A lone phenylalanine stands out among the arginines and leucines of a site on the IPT/TIG domain of human Plexin-B3. This patch of strands and loops is the target of a helical minibinder of 78 residues.

Target sequence: PQLVAAEPSASFRGGGRLIRVRGTGLDVVQRPLLSVWLEADAEVQASRAQPQDPQPRRSCGAPAADPQACIQLGGGLLQCSTVCSVNSSSLLLCRSPAVPDRAHPQRVFFTLDNVQVDFASASGGQGFLYQ

Starting binder: SFLDWVDPTIEYIEYNYEPKDAEHFRLEAEDTLRWLREELAEAQSSGASAATIQRLQQLIQRVQNLRAQFEARVRAAQ

Every structure here is computed, and every effect on binding comes from a calculated assessment of the interface rather than from an experiment. Each candidate makes one substitution in the template, the best design so far. Target residues are marked as such, and all others belong to the binder.

At the start, helix 1 rests Trp5 against target Leu18 and Leu93. Along helix 2, Glu28, Asp31 and Arg34 form salt bridges with target Arg95, Arg17 and Glu7, respectively, while Trp35 lies against target Glu7 and Arg20.

Problem 1. What does Asp21Tyr do in the loop between helices 1 and 2?

Solution. Predicted binding is essentially unchanged, so the template stays. Asp21 has no steady partner to lose at this stage, and the tyrosine variant cannot be placed reliably enough to explain more.

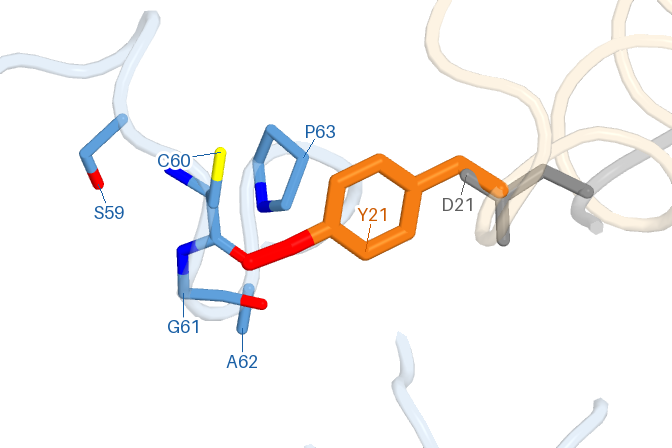
Asp21Tyr, with the old side chain in gray, the new one in orange and target Ser59 through Pro63 in blue. In every panel, a dashed line is a polar contact in that particular model; the text follows the consensus of the predictions, so the two can differ.

Problem 2. How does Thr9Gln, in helix 1, fare?

Solution. It ranks higher and becomes the template. Both side chains hydrogen-bond to target Arg95, but glutamine also leans on target Leu18, and that longer reach may be its advantage. The binder shifts as well: Tyr12 meets target Arg95 and Tyr15 meets target Ala62, while Trp5 leaves target Leu18.

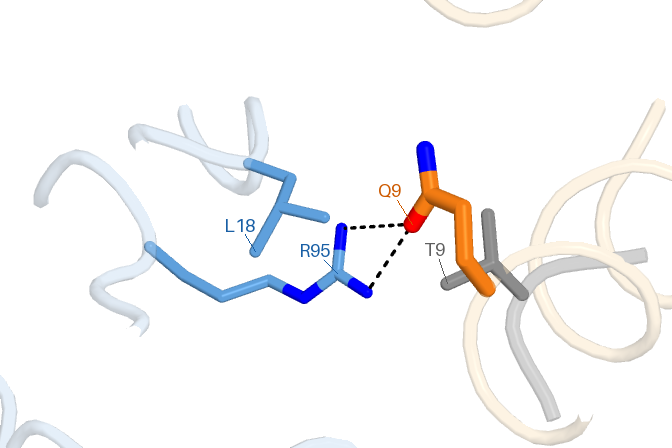
Thr9Gln with target Leu18 and Arg95.

Problem 3. What follows from reversing a charge in helix 2 with Glu30Arg?

Solution. The candidate ranks about level and is set aside. Glu30 has no steady contact, whereas arginine brings a positive charge near target Arg17. Any repulsion may be offset elsewhere, as Tyr15 gains a backbone hydrogen bond with target Ser59, although Trp35 loses its packing against target Glu7.

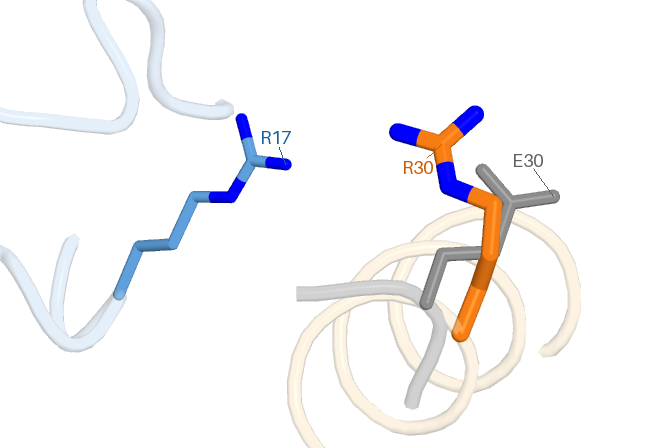
Glu30Arg with target Arg17.

Problem 4. How does Val6Tyr, in helix 1, affect the design?

Solution. Predicted binding is improved, and Tyr6 joins Gln9 in the template. Neither valine nor tyrosine holds a steady contact, so the benefit is probably indirect. In the shifted pose, Trp5 regains target Leu18 and Glu38 forms a salt bridge with target Arg20, while Tyr15 leaves target Ala62.

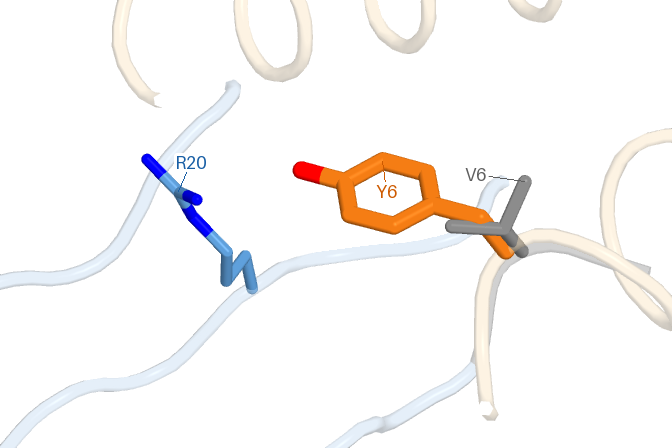
Val6Tyr with target Arg20.

Problem 5. With Tyr6 in place, what does Glu30Arg do?

Solution. Again predicted binding hardly moves, and Glu30 stays. Arginine replaces an unengaged side chain and approaches the like charge of target Arg17. The binder resettles, with helix 1 gaining contacts at target Gly61 through Pro63 and helix 2 losing some, including the bridge from Glu28 to target Arg95. These changes may cancel.

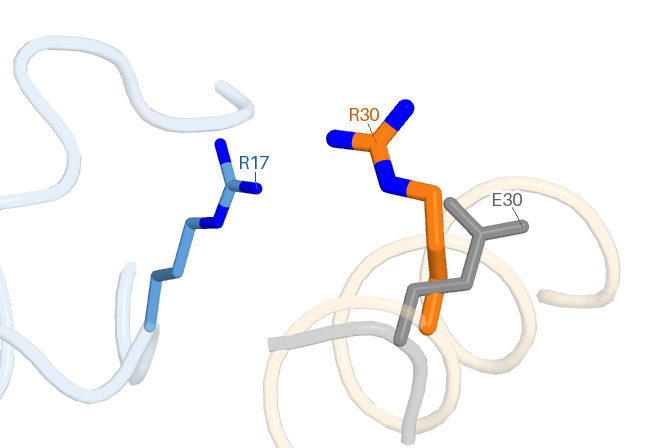
Glu30Arg, drawn with Arg17 of the target.

Problem 6. Where does Asn16His, at the end of helix 1, rank?

Solution. It ranks alongside the template and is not kept. Asparagine touches target Arg58, while histidine finds no lasting partner. The pose changes, and new contacts such as Ile13 with target Pro63 perhaps compensate for the lost salt bridges from Glu38 and Glu39 to target Arg20.

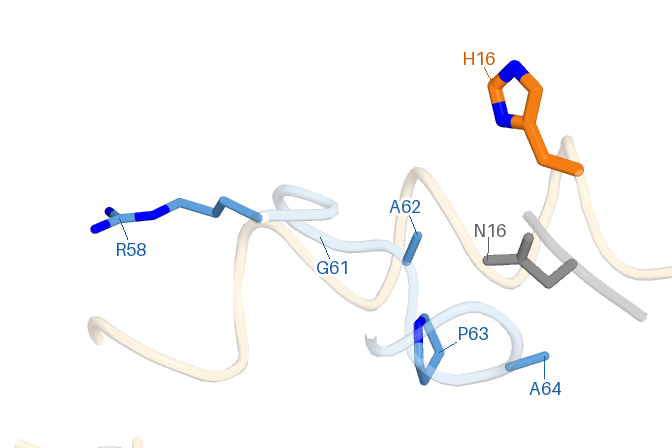
Asn16His with target Arg58 and Gly61 through Ala64.

Problem 7. What is the effect of Phe2Pro in the N-terminal loop?

Solution. This candidate is predicted to bind better, and Pro2 is carried forward. Phenylalanine has no steady contact and proline only grazes target Asn87, so the contacts explain little. Proline restricts the backbone, which might help set the start of helix 1 in the altered pose.

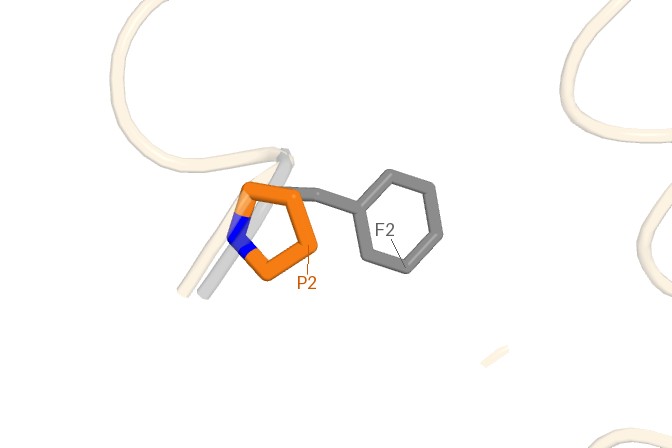
Phe2Pro, with no target residue near enough to draw.

Problem 8. What happens when Asp31Glu lengthens a side chain in helix 2?

Solution. Predicted binding is sharply reduced, so Asp31 stays. Aspartate fits against target Pro8 and forms a salt bridge with target Arg17, whereas the glutamate variant has no dependable placement. Since the charge is the same, the result suggests that length and geometry matter here.

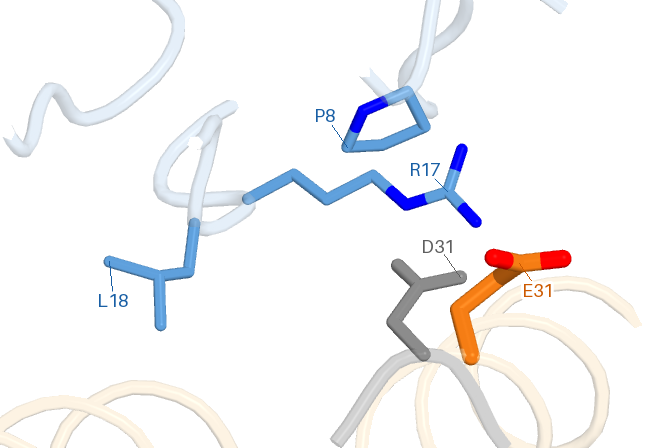
Asp31Glu with target Pro8, Arg17 and Leu18.

Problem 9. How does the design respond to Glu28Tyr in helix 2?

Solution. It ranks lower, and the substitution is dropped. Glutamate lies against target Arg17, hydrogen-bonds to the backbone of target Leu18 and pairs with target Arg95. Tyrosine keeps the first contact, adds target Gly16 and bonds instead to the backbone of target Gly15, but a neutral ring cannot replace the salt bridge. That loss is a plausible cause, together with a shift that takes Trp5 off target Asn87 and Leu91.

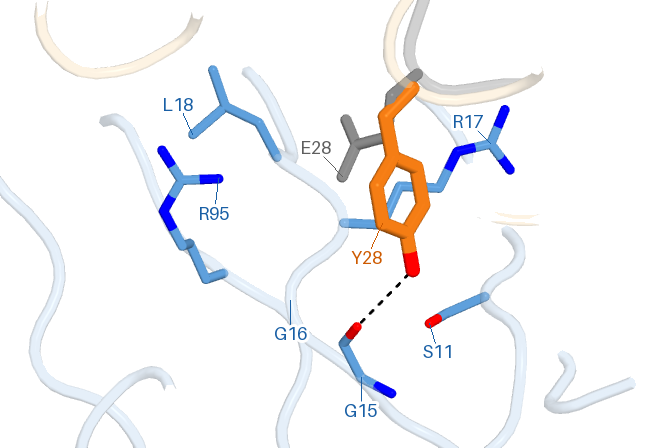
Glu28Tyr with target Gly15 through Leu18 and Arg95.

Problem 10. What comes of Glu18Trp in the loop after helix 1?

Solution. Predicted binding stays about the same, and so Glu18 remains. Glutamate only brushes target Arg57, while tryptophan rests against it and hydrogen-bonds to the backbone of target Arg58. Tyr12 also gains hydrogen bonds, though Trp5 loses target Asn87. Added contacts evidently need not raise a design's rank.

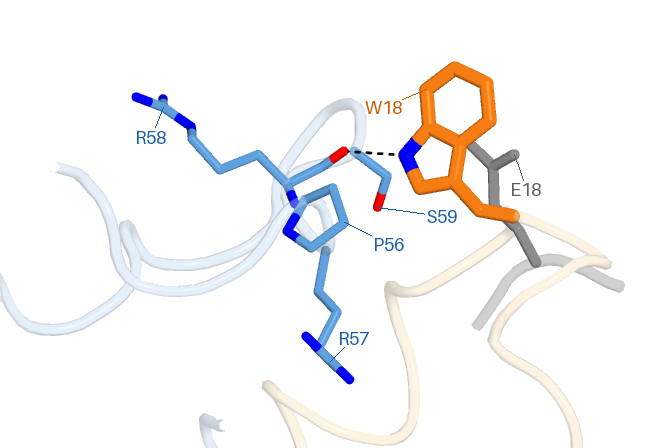
Glu18Trp with target Pro56 through Ser59.

Problem 11. How does Tyr12Ser, in helix 1, compare with the template?

Solution. By the model it is about as likely to bind, and it is not adopted. The ring lies against target Arg95, whereas the small serine just skims target Arg58, Cys60 and Arg95. Glu23 and Leu27 also lose target Phe12, which suggests that neither the ring nor those contacts are essential.

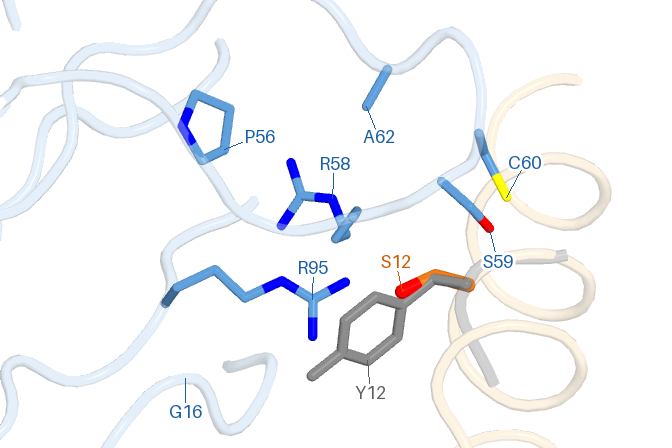
Tyr12Ser with target residues including Arg58, Cys60 and Arg95.

Problem 12. What does Asn16Glu do at the end of helix 1?

Solution. It probably diminishes predicted binding, and Asn16 is retained. In this template, asparagine contacts target Arg57 and Arg58 and hydrogen-bonds to the latter's backbone. Glutamate has a salt bridge and a backbone hydrogen bond with target Arg58, and trades target Arg57 for target Ala62. The new charge pair looks attractive, so the contacts do not readily explain the likely decline.

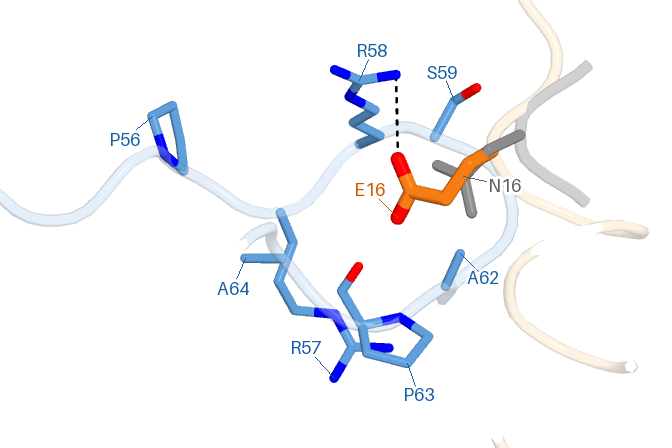
Asn16Glu with target Pro56 through Ser59 and Ala62 through Ala64.

Problem 13. What is the outcome of Asp31Tyr in helix 2?

Solution. The candidate ranks far lower and is discarded. No reliable pose emerges to replace aspartate's contacts with target Pro8 and Arg17. Taken with Asp31Glu, this suggests a spot that suits a short acid and has little room for anything larger.

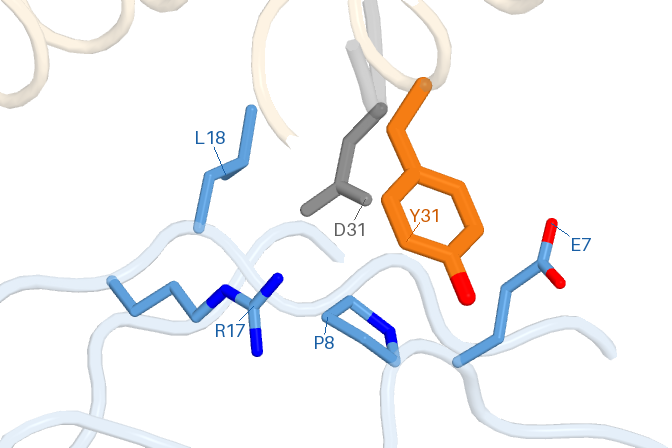
Asp31Tyr with target Glu7, Pro8, Arg17 and Leu18.

Problem 14. Where does Tyr15Leu, in helix 1, leave the design?

Solution. Predicted binding is little changed, and the template stands. Tyrosine touches target Cys60, while leucine has no regular partner. Elsewhere Tyr12 and Asp21 pick up target Ala64 and Pro63, respectively, as Glu23 and Leu27 release target Phe12. The ring's contact appears replaceable.

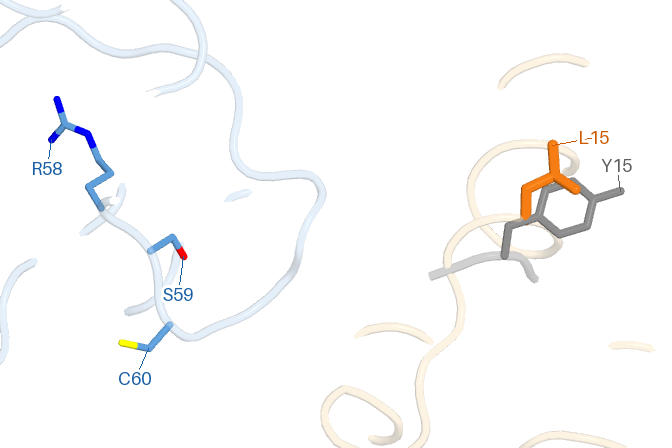
Tyr15Leu with target Arg58, Ser59 and Cys60.

Problem 15. How does Trp35Gln, in helix 2, fare?

Solution. It is much less likely to bind, by the model, so Trp35 stays. Tryptophan hydrogen-bonds to target Glu7 and spreads across target Glu7, Pro8, Leu18 and Arg20. The glutamine variant's position on the target is uncertain. Glutamine can also donate a hydrogen bond, so the broad ring is probably what is missed.

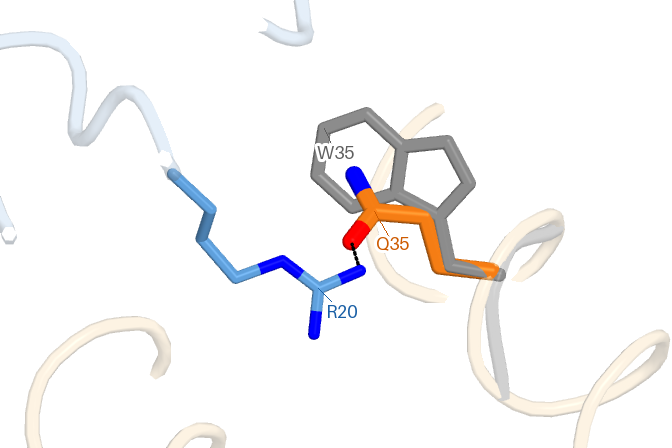
Trp35Gln with target Arg20, the old binder overlaid on the new pose.

Problem 16. What does Phe25Asp change in helix 2?

Solution. The ranking holds roughly steady, and Phe25 is kept. Phenylalanine makes only glancing contact with target Arg57, and aspartate gains no steady partner despite its complementary charge. The binder shifts, bringing Tyr15 to target Ser59, Ala62 and Pro63 while Leu27 leaves target Phe12 and Arg17, apparently an even trade.

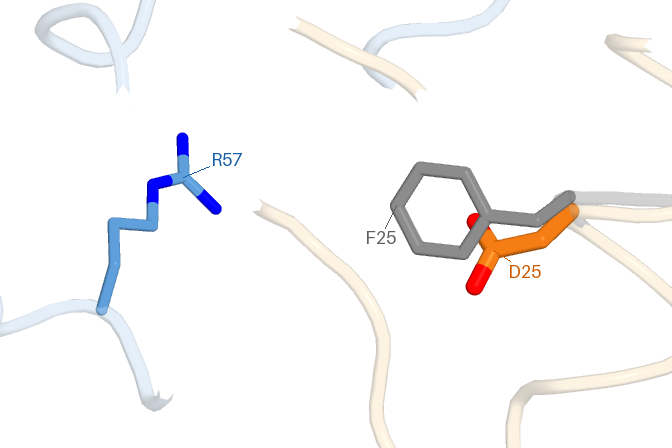
Phe25Asp with target Arg57.

Problem 17. What follows from Asn16Asp at the end of helix 1?

Solution. This candidate is predicted to bind far worse and is not kept. Asparagine engages target Arg57 and Arg58, while the similarly sized aspartate gives no trustworthy pose. Histidine is tolerated in an earlier template and glutamate is probably unfavorable, so negative charge may be the difficulty. One possibility is that a carboxylate, unlike an amide, cannot donate a hydrogen bond to the target's backbone.

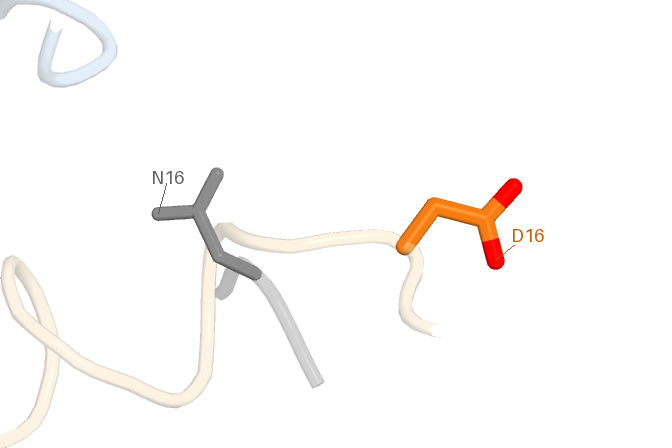
Asn16Asp, with the old binder overlaid on the new pose and no target residue near enough to draw.

Problem 18. What is the effect of Tyr6Gln in helix 1?

Solution. Predicted binding is greatly reduced, and Tyr6 remains. Tyrosine only grazes target Arg20, and glutamine has no steady contact. The pose moves, however: Tyr12 gains hydrogen bonds to the backbone of target Gly15 and Gly16, while Trp5 loses target Arg20, Asn87 and Leu91. Tyrosine outranks both valine and glutamine here, perhaps because it helps seat the neighboring Trp5.

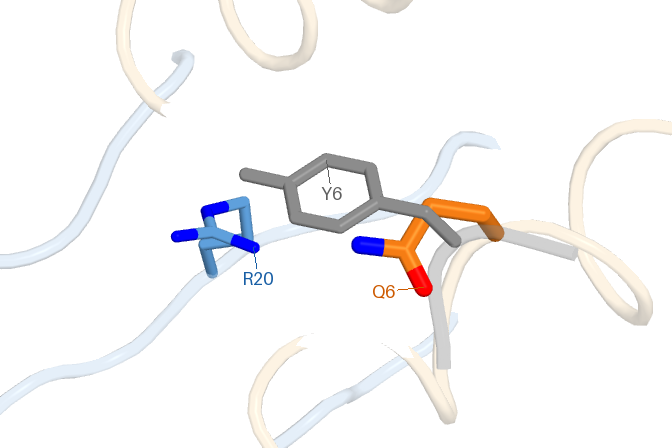
Tyr6Gln with target Arg20.

The best design combines Phe2Pro, Val6Tyr and Thr9Gln. It ranks far above the start, and its interface is predicted with moderate confidence.

Final binder: SPLDWYDPQIEYIEYNYEPKDAEHFRLEAEDTLRWLREELAEAQSSGASAATIQRLQQLIQRVQNLRAQFEARVRAAQ

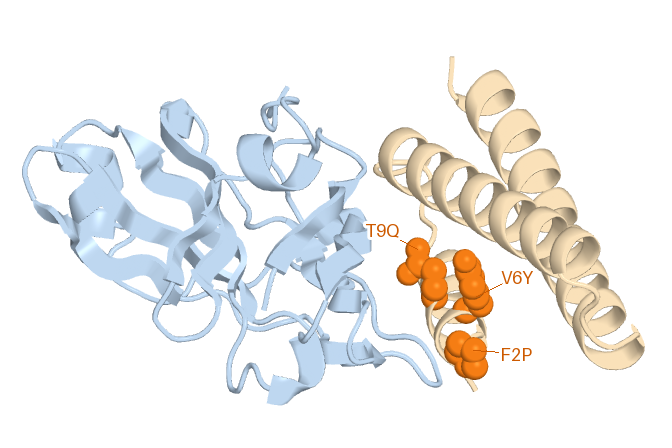
The whole final complex, with the target in pale blue, the binder in pale orange and the side chains that differ from the start as orange spheres.

The predictions favor a binder anchored through helix 2. Position 31 calls for a short acid beside target Pro8 and Arg17, position 28 for a glutamate that reaches both target Arg95 and the backbone of target Leu18, and position 35 for a broad aromatic ring that can hydrogen-bond to target Glu7. In helix 1, they favor a glutamine at 9 that spans target Leu18 and Arg95, and a neutral polar side chain such as asparagine at 16. Proline at 2 and tyrosine at 6 seem to help indirectly, the latter possibly by keeping Trp5 on the target's strands, although Trp5 itself is untested.

Positions 12, 15, 18, 21, 25 and 30 accept the substitutions tried without clear gain, and extra contacts with the target's loop from Arg57 to Ala64 bring no consistent reward. The predictions argue against enlarging Asp31, trading Glu28 for a neutral ring, replacing the rings at 6 or 35 with glutamine, and putting an acid at 16, however inviting the nearby target arginines look.